Redesigning an antibody Fv against a Streptomyces ferredoxin

The surface covered by this binder is a shallow patch built from two helices and a neighboring strand region. Its middle is greasy, with exposed methionines and leucines; one edge is acidic, and the other carries arginines. It belongs to a ferredoxin from Streptomyces, one of a family of small iron-sulfur proteins that carry electrons. The binder is an antibody Fv, with its heavy chain (H:) over the methionines and acidic edge and its light chain (L:) over the arginine-bearing helix.

Every structure here is a model, and every verdict on binding is a prediction computed from such a model, not a measurement.

Target sequence: MEVRIDRDRCVGSGLCMMHVPAVFDQSEDDGKVLLTTAHPGPGLARSVRGAAGRCPGRAISLHDDADSAEKAGPAERTTGSGSLA
Starting binder, heavy then light chain: VH: EVQLQESGPSLVKPSQTLSLTCSVTGDLVRKGVWSWIRKFPGNKLEYMGYIMKMGVTGYHPSLKSRISITRDTSKNQYYLQLNSVTTEDTATYYCASDTKYVWGAGTTVTVSS VL: DIVLTQSPATLSVTPGDSVSLSCRASQSVDDFFHWYQQKSHESPRLLIKYASLLDSGIPSRFSGSGSGTDFTLSINSVETEDFGMYFCQQTVDTPATFGGGTKLEIK

A model of the two together, with the target as the first chain:
């Protein structure tokens, strides 16, 4: 599973960081969502899907590992931002 | 490792303000989500509220008119203030990290005349 | 508020028994659900996060299952150090809420 963030859709709610703090963080500059990792462990996959579905702006998209492997490049923190609660 | 420790008075008179301090080591108060939780006699737990990045707070609706959670990032501490206490506020008060799932040892506060 | 109902209120068991503790939510909490243990005069200790993920350092005799509204904590072969209180918690919505607890005591 690969996690991607669309900053333009992020409303700055802080919910994702509160829900799954191992994967999501919040920017101190604009409150928008940041990724701690784009590749959460398999044990967090259901929780990450839950967080994505509950995101108010739907700023989080999830991609299959097969698609992620096909597009393989450096996986690292994205340009995403945190959100406010 | 993250450690939290509560400090403050163990006895408060009715109508006064309860003030508690949480001192944090091993993590930064300016990051993450930091909460106050209390346990009443009879083992009922109540999540009182939180403070997170940029000083954003959220409070339990039943406490919203009399609770304040603040922080001092230079001291790596955050605080609970509960105004107009009654005997029903007698409880053990815990500070906790909601992002690391770690709780302080707790401090018992009795509200009595 | 999301109400969490734990059952039973008390379990009396002999060390070596296997037990299950139940927690039911008044509405779906997805997997934003956690189990804590609290022994006398101690702070709560996280056992299981996100319904089924065992926290680091927690013995493998503990396990969790369920999603949505119905959750179970299982202890395979209870040990003497396992006696105490067990609380469930939801973190899907603010305020977070806790169940009323299950007391695990020696028979």
């Amino acid at each position: 599973m690969e996690v991607r963030i669309d900053r333009d859709r992020c409303v700055g709610s802080g919910l994702c960081m509160m829900h799954v703090p191992a994967v999501f963080d919040q920017s101190e500059d604009d409150g928008k969502v940041l990724l701690t990792t784009a590749h959460p462990g398999p044990g967090l996959a259901r929780s990450v899907r839950g967080a994505a579905g509950r995101c108010p702006g739907r700023a989080i998209s999830l991609h299959d590992d097969a698609d992620s492997a096909e597009k393989a490049g450096p996986a690292e923190r994205t340009t995403g931002s945190g959100s406010l609660a | 490792e993250v450690q939290l420790q509560e400090s403050g008075p163990s006895l408060v008179k009715p109508s006064q303000t309860l003030s508690l301090t949480c001192s944090v080591t091993g993590d930064l108060v300016r990051k993450g989500v930091w909460s106050w939780i209390r346990k009443f006699p009879g083992n009922k737990l109540e999540y009182m509220g939180y403070i997170m990045k940029m000083g954003v707070t959220g409070y339990h609706p039943s406490l919203k008119s009399r609770i304040s959670i603040t922080r001092d990032t230079s001291k790596n501490q955050y605080y609970l203030q509960l105004n107009s206490v009654t005997t029903e506020d007698t409880a053990t008060y815990y500070c906790a990290s909601d992002t690391k799932y770690v709780w302080g040892a707790g401090t018992t506060v009795t509200v009595s005349s | 508020d999301i109400v969490l109902t734990q059952s039973p209120a008390t379990l009396s068991v002999t060390p070596g028994d296997s037990v299950s503790l139940s927690c039911r939510a008044s509405q779906s909490v997805d997997d934003f659900f956690h189990w804590y243990q609290q022994k006398s005069h101690e702070s709560p200790r996280l056992l299981i996060k996100y319904a089924s993920l065992l926290d680091s350092g927690i013995p493998s005799r503990f396990s969790g299952s369920g999603s949505g509204t119905d959750f179970t904590l299982s202890i395979n072969s209870v040990e003497t150090e396992d006696f105490g209180m067990y609380f469930c918690q939801q973190t899907v919505d603010t305020p977070a809420t806790f169940g009323g607890g299950t007391k695990l005591e020696i028979k």

Residues are numbered sequentially along each chain, not by an antibody scheme. Unprefixed residues are the target's.

In the starting model, H:K53 in CDR-H2 formed a salt bridge with D25, hydrogen-bonded to the backbone of Q26 and lay against Q26 and E28. H:R30 paired with E28, while H:V33, H:Y50 and H:M52 covered M18. On the light chain, L:F32 sat among H19, S47, G50 and A51; L:Y50 hydrogen-bonded to the backbone of H19; L:L53 met G43 and L44; and L:D30 and L:D31 paired with R54 and R46. This design was the first baseline.

1. The first mutant carried Y to L at position L:50 and L to Y at position L:53, both in CDR-L2, and V to I at position L:92 in CDR-L3. It ranked worse in the computation, so the baseline stayed. L:L50 kept S47 but lost L44 and the hydrogen bond to the backbone of H19. L:Y53 kept only L44, while L:I92 preserved the contacts of the valine. Leucine cannot replace tyrosine's side-chain hydrogen bond, which may have contributed.

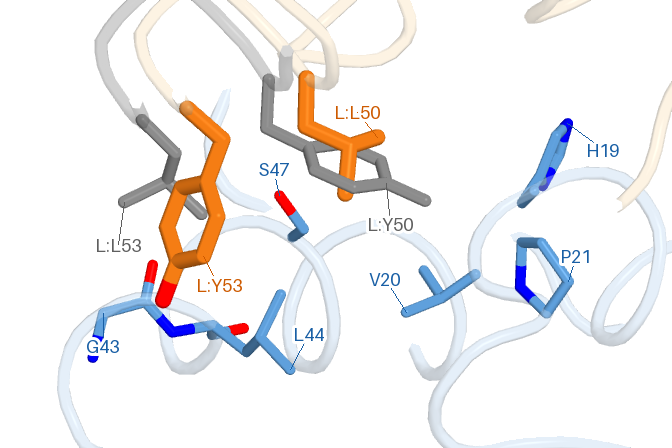
Close-up of Y to L at L:50 and L to Y at L:53, with the old side chains gray, the new ones orange, and target residues H19, V20, P21, G43, L44 and S47 blue. Dashes in these pictures mark polar contacts in a single prediction; the description keeps to bonds found in a majority of the models.

2. The next mutant combined Y to I at position H:50, K to G at position H:53 and L to K at position L:53. It was computed to be strongly unfavorable, and the baseline was kept. None of the three new residues was placed reliably. Glycine has no side chain to replace the lysine's salt bridge with D25, a likely part of the loss, though the three mutations were not separated.

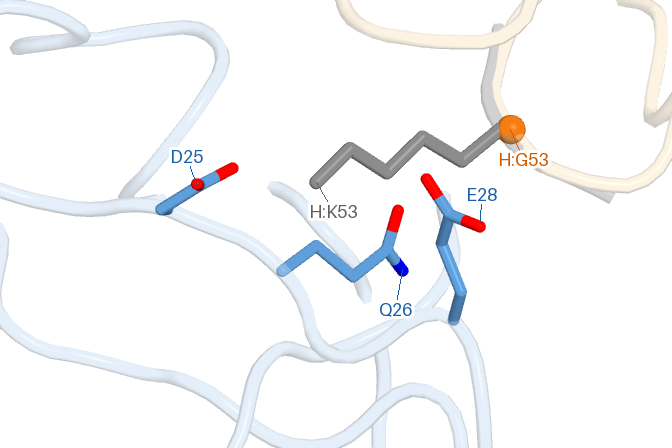
Close-up of K to G at H:53, laid onto the earlier design's pose, with D25, Q26 and E28.

3. This mutant had F to I at position L:32, Y to A at position L:50 and T to F at position L:91. It ranked about level with the baseline, which was not replaced. L:I32 still covered H19 and S47 but lost G50 and A51, and L:A50 kept only faint contacts. In return, L:F91 reached M18, H:K31 met E28, H:Y101 met P21 and L:D30 met G50. These gains perhaps offset the losses.

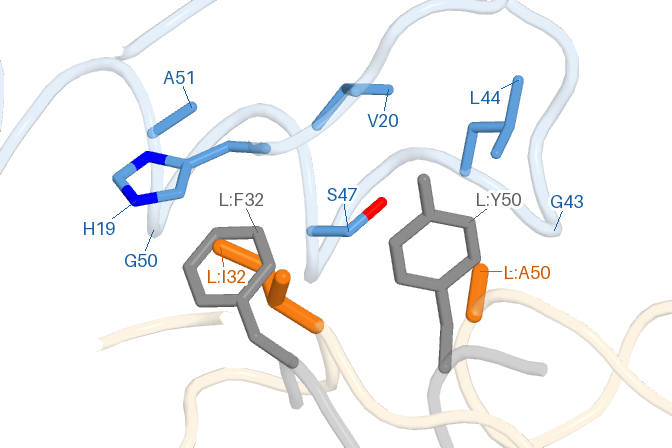
Close-up of F to I at L:32 and Y to A at L:50, with H19, V20, G43, L44, S47, G50 and A51.

4. Here the mutations were D to F at position L:30, F to R at position L:32 and Y to F at position L:50. The mutant ranked far worse by prediction; the baseline stood. All three replacements lacked a dependable placement. The baseline's L:D30 had paired with R54, and this mutant removed that negative charge while adding a positive one nearby, probably a poor match for a surface bearing R46 and R54.

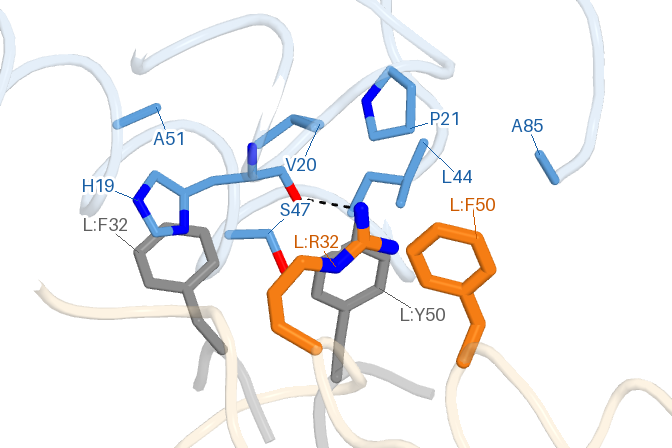
Close-up of F to R at L:32 and Y to F at L:50, with H19, V20, P21, L44, S47, A51 and A85.

5. V to A at position H:56, D to T at position H:98 and D to S at position L:31 were tested together. The computed ranking was essentially unchanged, and the baseline remained. Neither heavy-chain position had a lasting contact before or after. L:S31 gave up the salt bridge with R46 but still touched that residue and gained a hydrogen bond to S47, a polar exchange that may explain the even result.

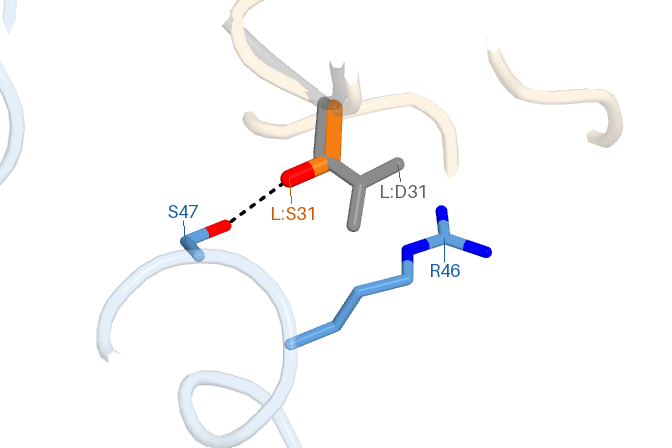
Close-up of D to S at L:31, with R46 and S47.

6. The mutations were K to D at position H:53, D to E at position L:31 and F to V at position L:32. Together they were computed to be highly unfavorable, leaving the baseline in place. The model could not position any of them with confidence. At H:53, an acid now faced D25 and E28 where a lysine had paired, so charge repulsion is a reasonable suspect.

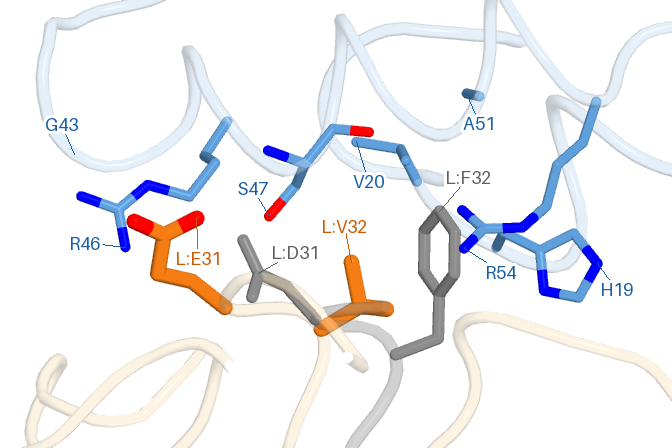
Close-up of F to V at L:32 and D to E at L:31, with H19, V20, G43, R46, S47, A51 and R54.

7. This mutant brought M to Q at position H:54 in CDR-H2, L to F at position L:53 and V to D at position L:92. It ranked far worse in the model, and the baseline was retained. H:M54 had only light contact with S27, E28 and G31, whereas L:L53 met G43 and L44, and L:V92 touched R54 and hydrogen-bonded to H19 through its own backbone. None of the new residues had a trustworthy placement, so the contacts cannot say which mutation mattered most.

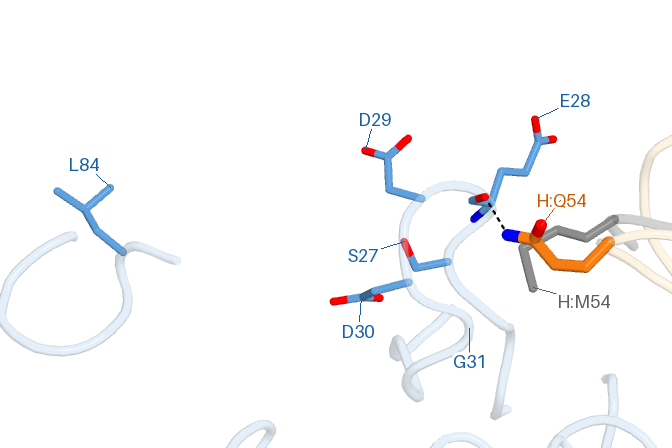
Close-up of M to Q at H:54, with S27, E28, D29, D30, G31 and L84.

8. Y to R at position H:101 in CDR-H3, D to S at position L:30 and L to W at position L:53 made up this mutant. It was predicted to rank worse, though not drastically, and the baseline held. H:Y101 had only grazed P21, but L:D30 had paired with R54. Serine carries no charge to keep that pairing, one probable cost. The placements of all three new residues were uncertain.

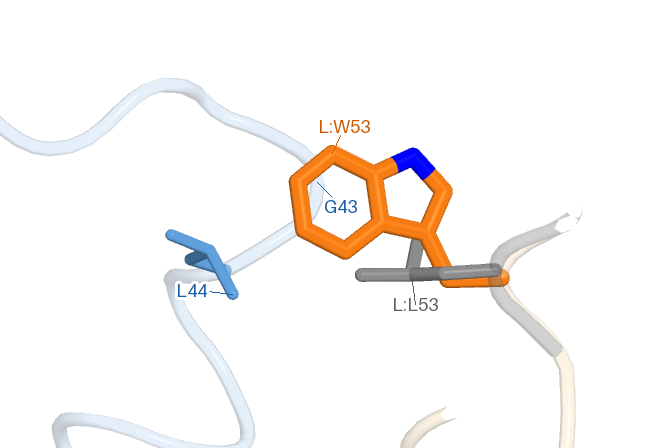
Close-up of L to W at L:53, with G43 and L44.

9. The set was Y to K at position H:50, K to E at position H:53 and F to L at position L:32. It ranked far worse by computation, with no change of baseline. The three new side chains again had no reliable position. Glutamate at H:53 reversed the charge facing D25 and E28, which likely hurt, but the other two mutations also altered residues that touched the target.

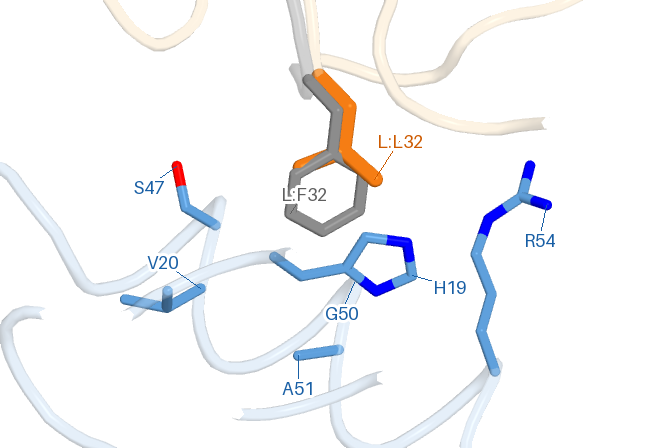
Close-up of F to L at L:32, laid onto the earlier design's pose, with H19, V20, S47, G50, A51 and R54.

10. V to I at position H:33, D to I at position H:98 and D to N at position L:31 came together in this mutant. It was computed to be favorable and became the new baseline, carrying all three forward. H:I33 touched M17 as well as M18, and H:I98 gained M18 where the aspartate had reached nothing. L:N31 stayed on R46 and exchanged the salt bridge for a hydrogen bond to S47. The backbone of L:T91 also hydrogen-bonded to H19. Larger greasy side chains over the methionines plausibly helped.

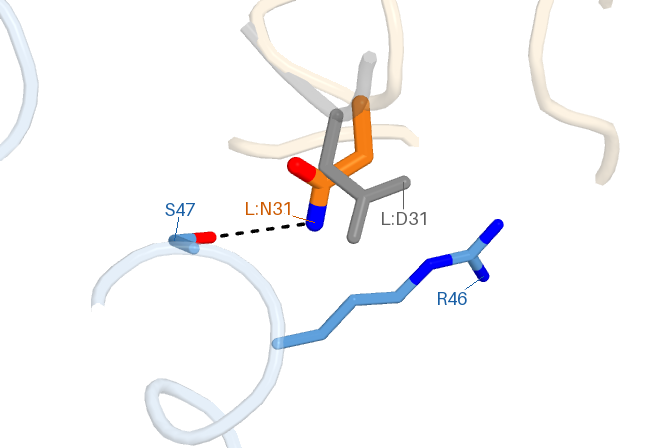
Close-up of D to N at L:31, with R46 and S47.

11. To that baseline were added V to A at position H:56, F to L at position L:33 and P to I at position L:95. The mutant ranked better in the prediction, and all three mutations were kept in the new baseline. None of these positions held the target before or after. Elsewhere, H:K53 gained M17, while H:M54 gained Q26 and G31 and left the target's D29 and D30. Any benefit was therefore indirect, and the contacts do not show how it arose.

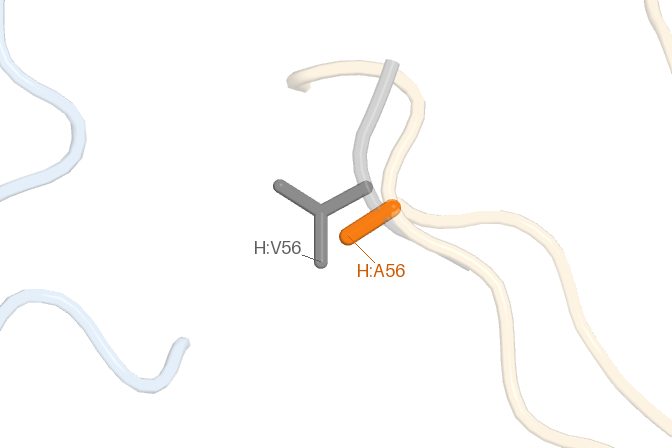
Close-up of V to A at H:56, with no target residue close enough to be drawn.

12. The mutations were I to V at position H:33, F to S at position L:32 and L to I at position L:53. Their sum was computed to be far less favorable, and the baseline stayed. H:V33 still touched M17 and M18, and L:I53 met both G43 and L44. L:S32, however, replaced the broad contact of the phenylalanine with one hydrogen bond to S47. Losing that greasy bulk is the likeliest cost, although H:K53, H:M54 and L:T94 also lost contacts.

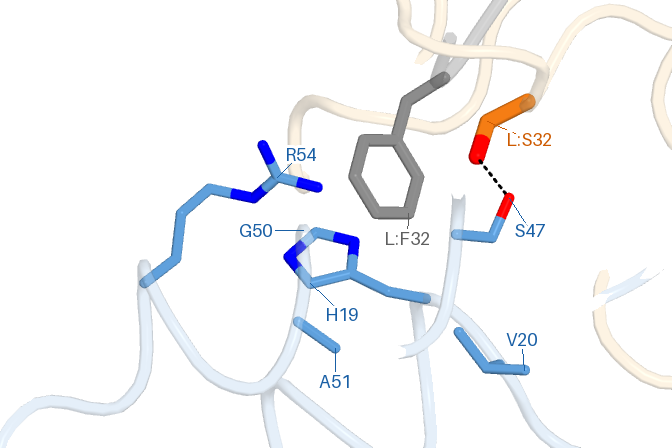
Close-up of F to S at L:32, with H19, V20, S47, G50, A51 and R54.

13. This mutant joined Y to G at position H:50, N to P at position L:31 and A to S at position L:96. It ranked better by computation and became the baseline, with all three mutations carried forward. H:G50 gave up M18, as did H:M52. L:P31 lost the hydrogen bond to S47 but covered R46 and G50. L:D30 moved its salt bridge from R54 to R46 and hydrogen-bonded to R54 through its backbone, while L:F32 also reached R54. The light-chain gains may have outweighed the heavy-chain losses; L:S96 had no lasting contact.

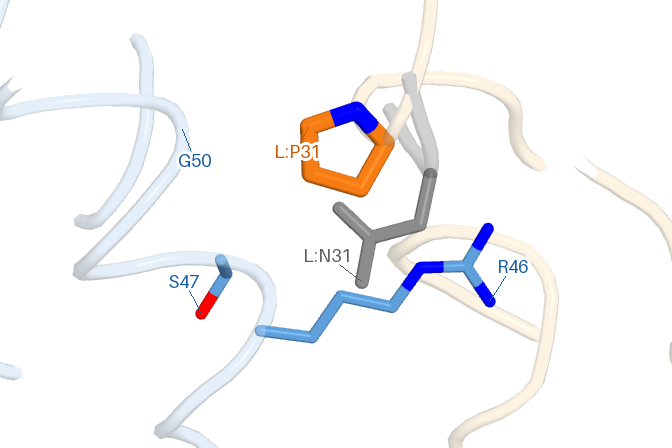
Close-up of N to P at L:31, with R46, S47 and G50.

14. D to T at position L:30, F to L at position L:32 and Y to F at position L:50 were combined. The result was predicted to be much worse, so the baseline was unchanged. None of the replacements settled into a reliable position. Threonine could not keep the charge pairing with R46, a probable contributor, but the mutant also disturbed L:F32 and L:Y50, both broad contacts.

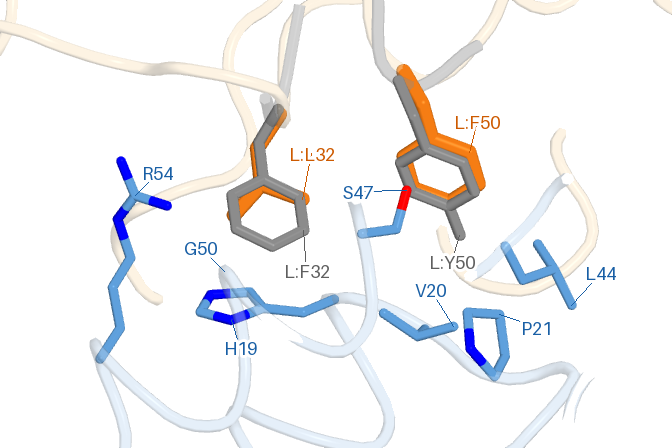
Close-up of Y to F at L:50 and F to L at L:32, with H19, V20, P21, L44, S47, G50 and R54.

15. The mutant held S to Y at position L:28, D to K at position L:30 and P to D at position L:31, all in CDR-L1. It ranked far worse in the computation, and the baseline stood. L:S28 had only brushed R54, while L:D30 and L:P31 had both engaged R46. Lysine at L:30 put positive charge near R46 and R54, which probably repelled. All three placements were doubtful.

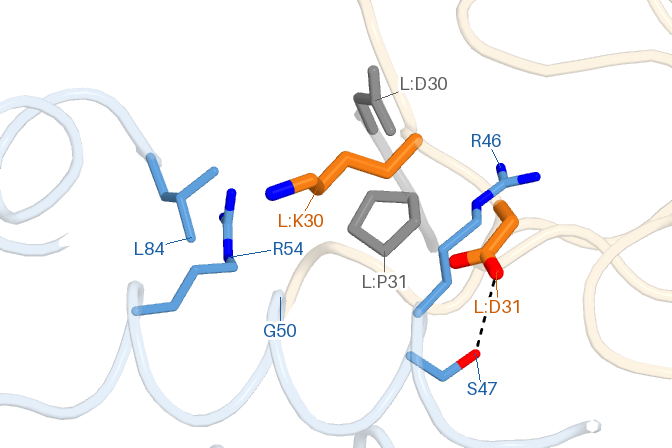
Close-up of P to D at L:31 and D to K at L:30, with R46, S47, G50, R54 and L84.

16. K to H at position H:31, I to R at position H:33 and Y to H at position L:50 were introduced together. They were computed to be markedly unfavorable, leaving the baseline as it was. H:H31 hydrogen-bonded to E28, and L:H50 kept the bond to the backbone of H19 and added one to S47, but lost V20 and L44. H:R33 kept M18 and lost M17. A charged side chain over methionines is a likely mismatch, so the new hydrogen bonds did not rescue the mutant.

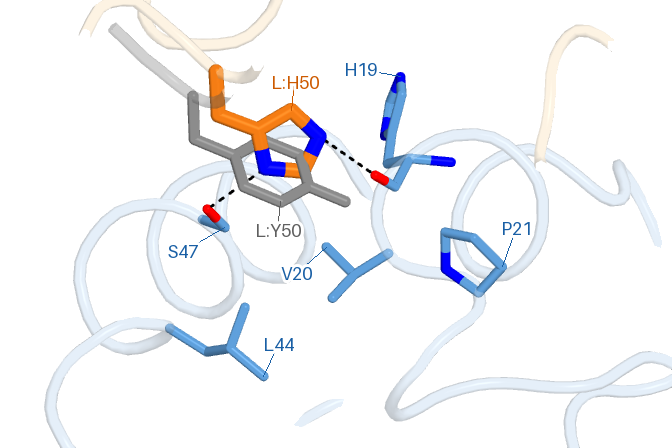
Close-up of Y to H at L:50, with H19, V20, P21, L44 and S47.

17. Here F to P at position L:32 was paired with S to T at position L:52 and T to N at position L:94. The mutant ranked worse by prediction, and the baseline was kept. L:P32 touched only H19, and L:N94 had weak contact with L15 and M18. L:D30 lost its salt bridge with R46, and L:Y50 its hydrogen bond to the backbone of H19. Proline's smaller, non-aromatic side chain probably covered too little, despite new contacts from H:I98 to M18 and L:L53 to L44.

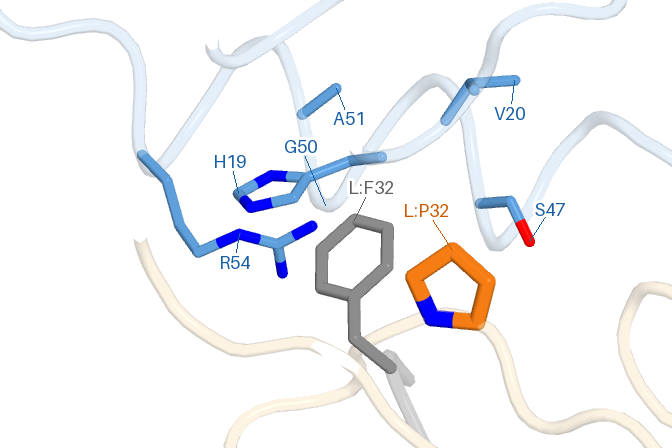
Close-up of F to P at L:32, with H19, V20, S47, G50, A51 and R54.

18. The mutations were I to V at position H:33, P to S at position L:31 and T to S at position L:91. This mutant was computed to be far worse, and the baseline remained. H:V33 still touched M17 and M18. L:S31 gained a hydrogen bond to S47 but lost G50, and L:S91 lost its backbone hydrogen bond to H19. H:K53 also let go of M17 and E28. With other contacts gained on the heavy chain, these changes do not fully explain so large a drop.

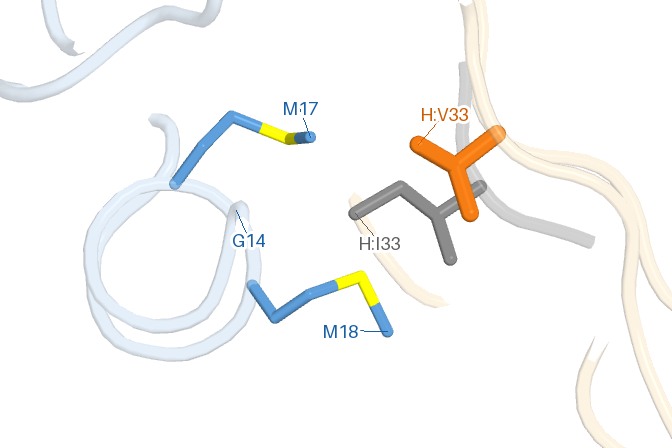
Close-up of I to V at H:33, with G14, M17 and M18.

The best design overall was the baseline set by mutant 13, predicted to rank far better than the start. It carries V33I, Y50G, V56A and D98I on H:, and D31P, F33L, P95I and A96S on L:.

Final binder, heavy then light chain: VH: EVQLQESGPSLVKPSQTLSLTCSVTGDLVRKGIWSWIRKFPGNKLEYMGGIMKMGATGYHPSLKSRISITRDTSKNQYYLQLNSVTTEDTATYYCASITKYVWGAGTTVTVSS VL: DIVLTQSPATLSVTPGDSVSLSCRASQSVDPFLHWYQQKSHESPRLLIKYASLLDSGIPSRFSGSGSGTDFTLSINSVETEDFGMYFCQQTVDTISTFGGGTKLEIK

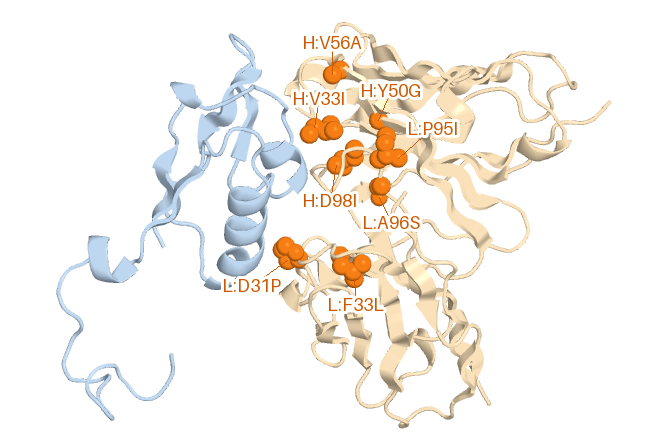
The whole final complex, with the target pale blue, the binder pale orange, and the side chains that differ from the start shown as orange spheres.

What this target wants from a binder, as far as the predictions go, is a greasy center flanked by matched charges. At H:53 they favor lysine facing D25 and E28; glycine and both acids appeared only in mutants that ranked far worse. At H:33 they favor isoleucine over M17 and M18, with arginine a poor prospect. H:50 need not touch the target, since glycine was accepted there.

On the light chain, the predictions favor phenylalanine at L:32. Isoleucine was tolerated in one combination, but no replacement improved the ranking. Tyrosine at L:50 is the safest choice, although alanine passed in that same combination. Leucine at L:53 outlasted every substitute, and aspartate at L:30 suits the arginines better than neutral or positive side chains. L:31 does not need its original acid: asparagine and then proline were each part of an improvement.

The things to avoid are acids facing the acidic edge, added positive charge beside R46 and R54, and loss of bulk at L:32. Because mutations always came in threes, these remain leanings about positions, not proven effects of single residues.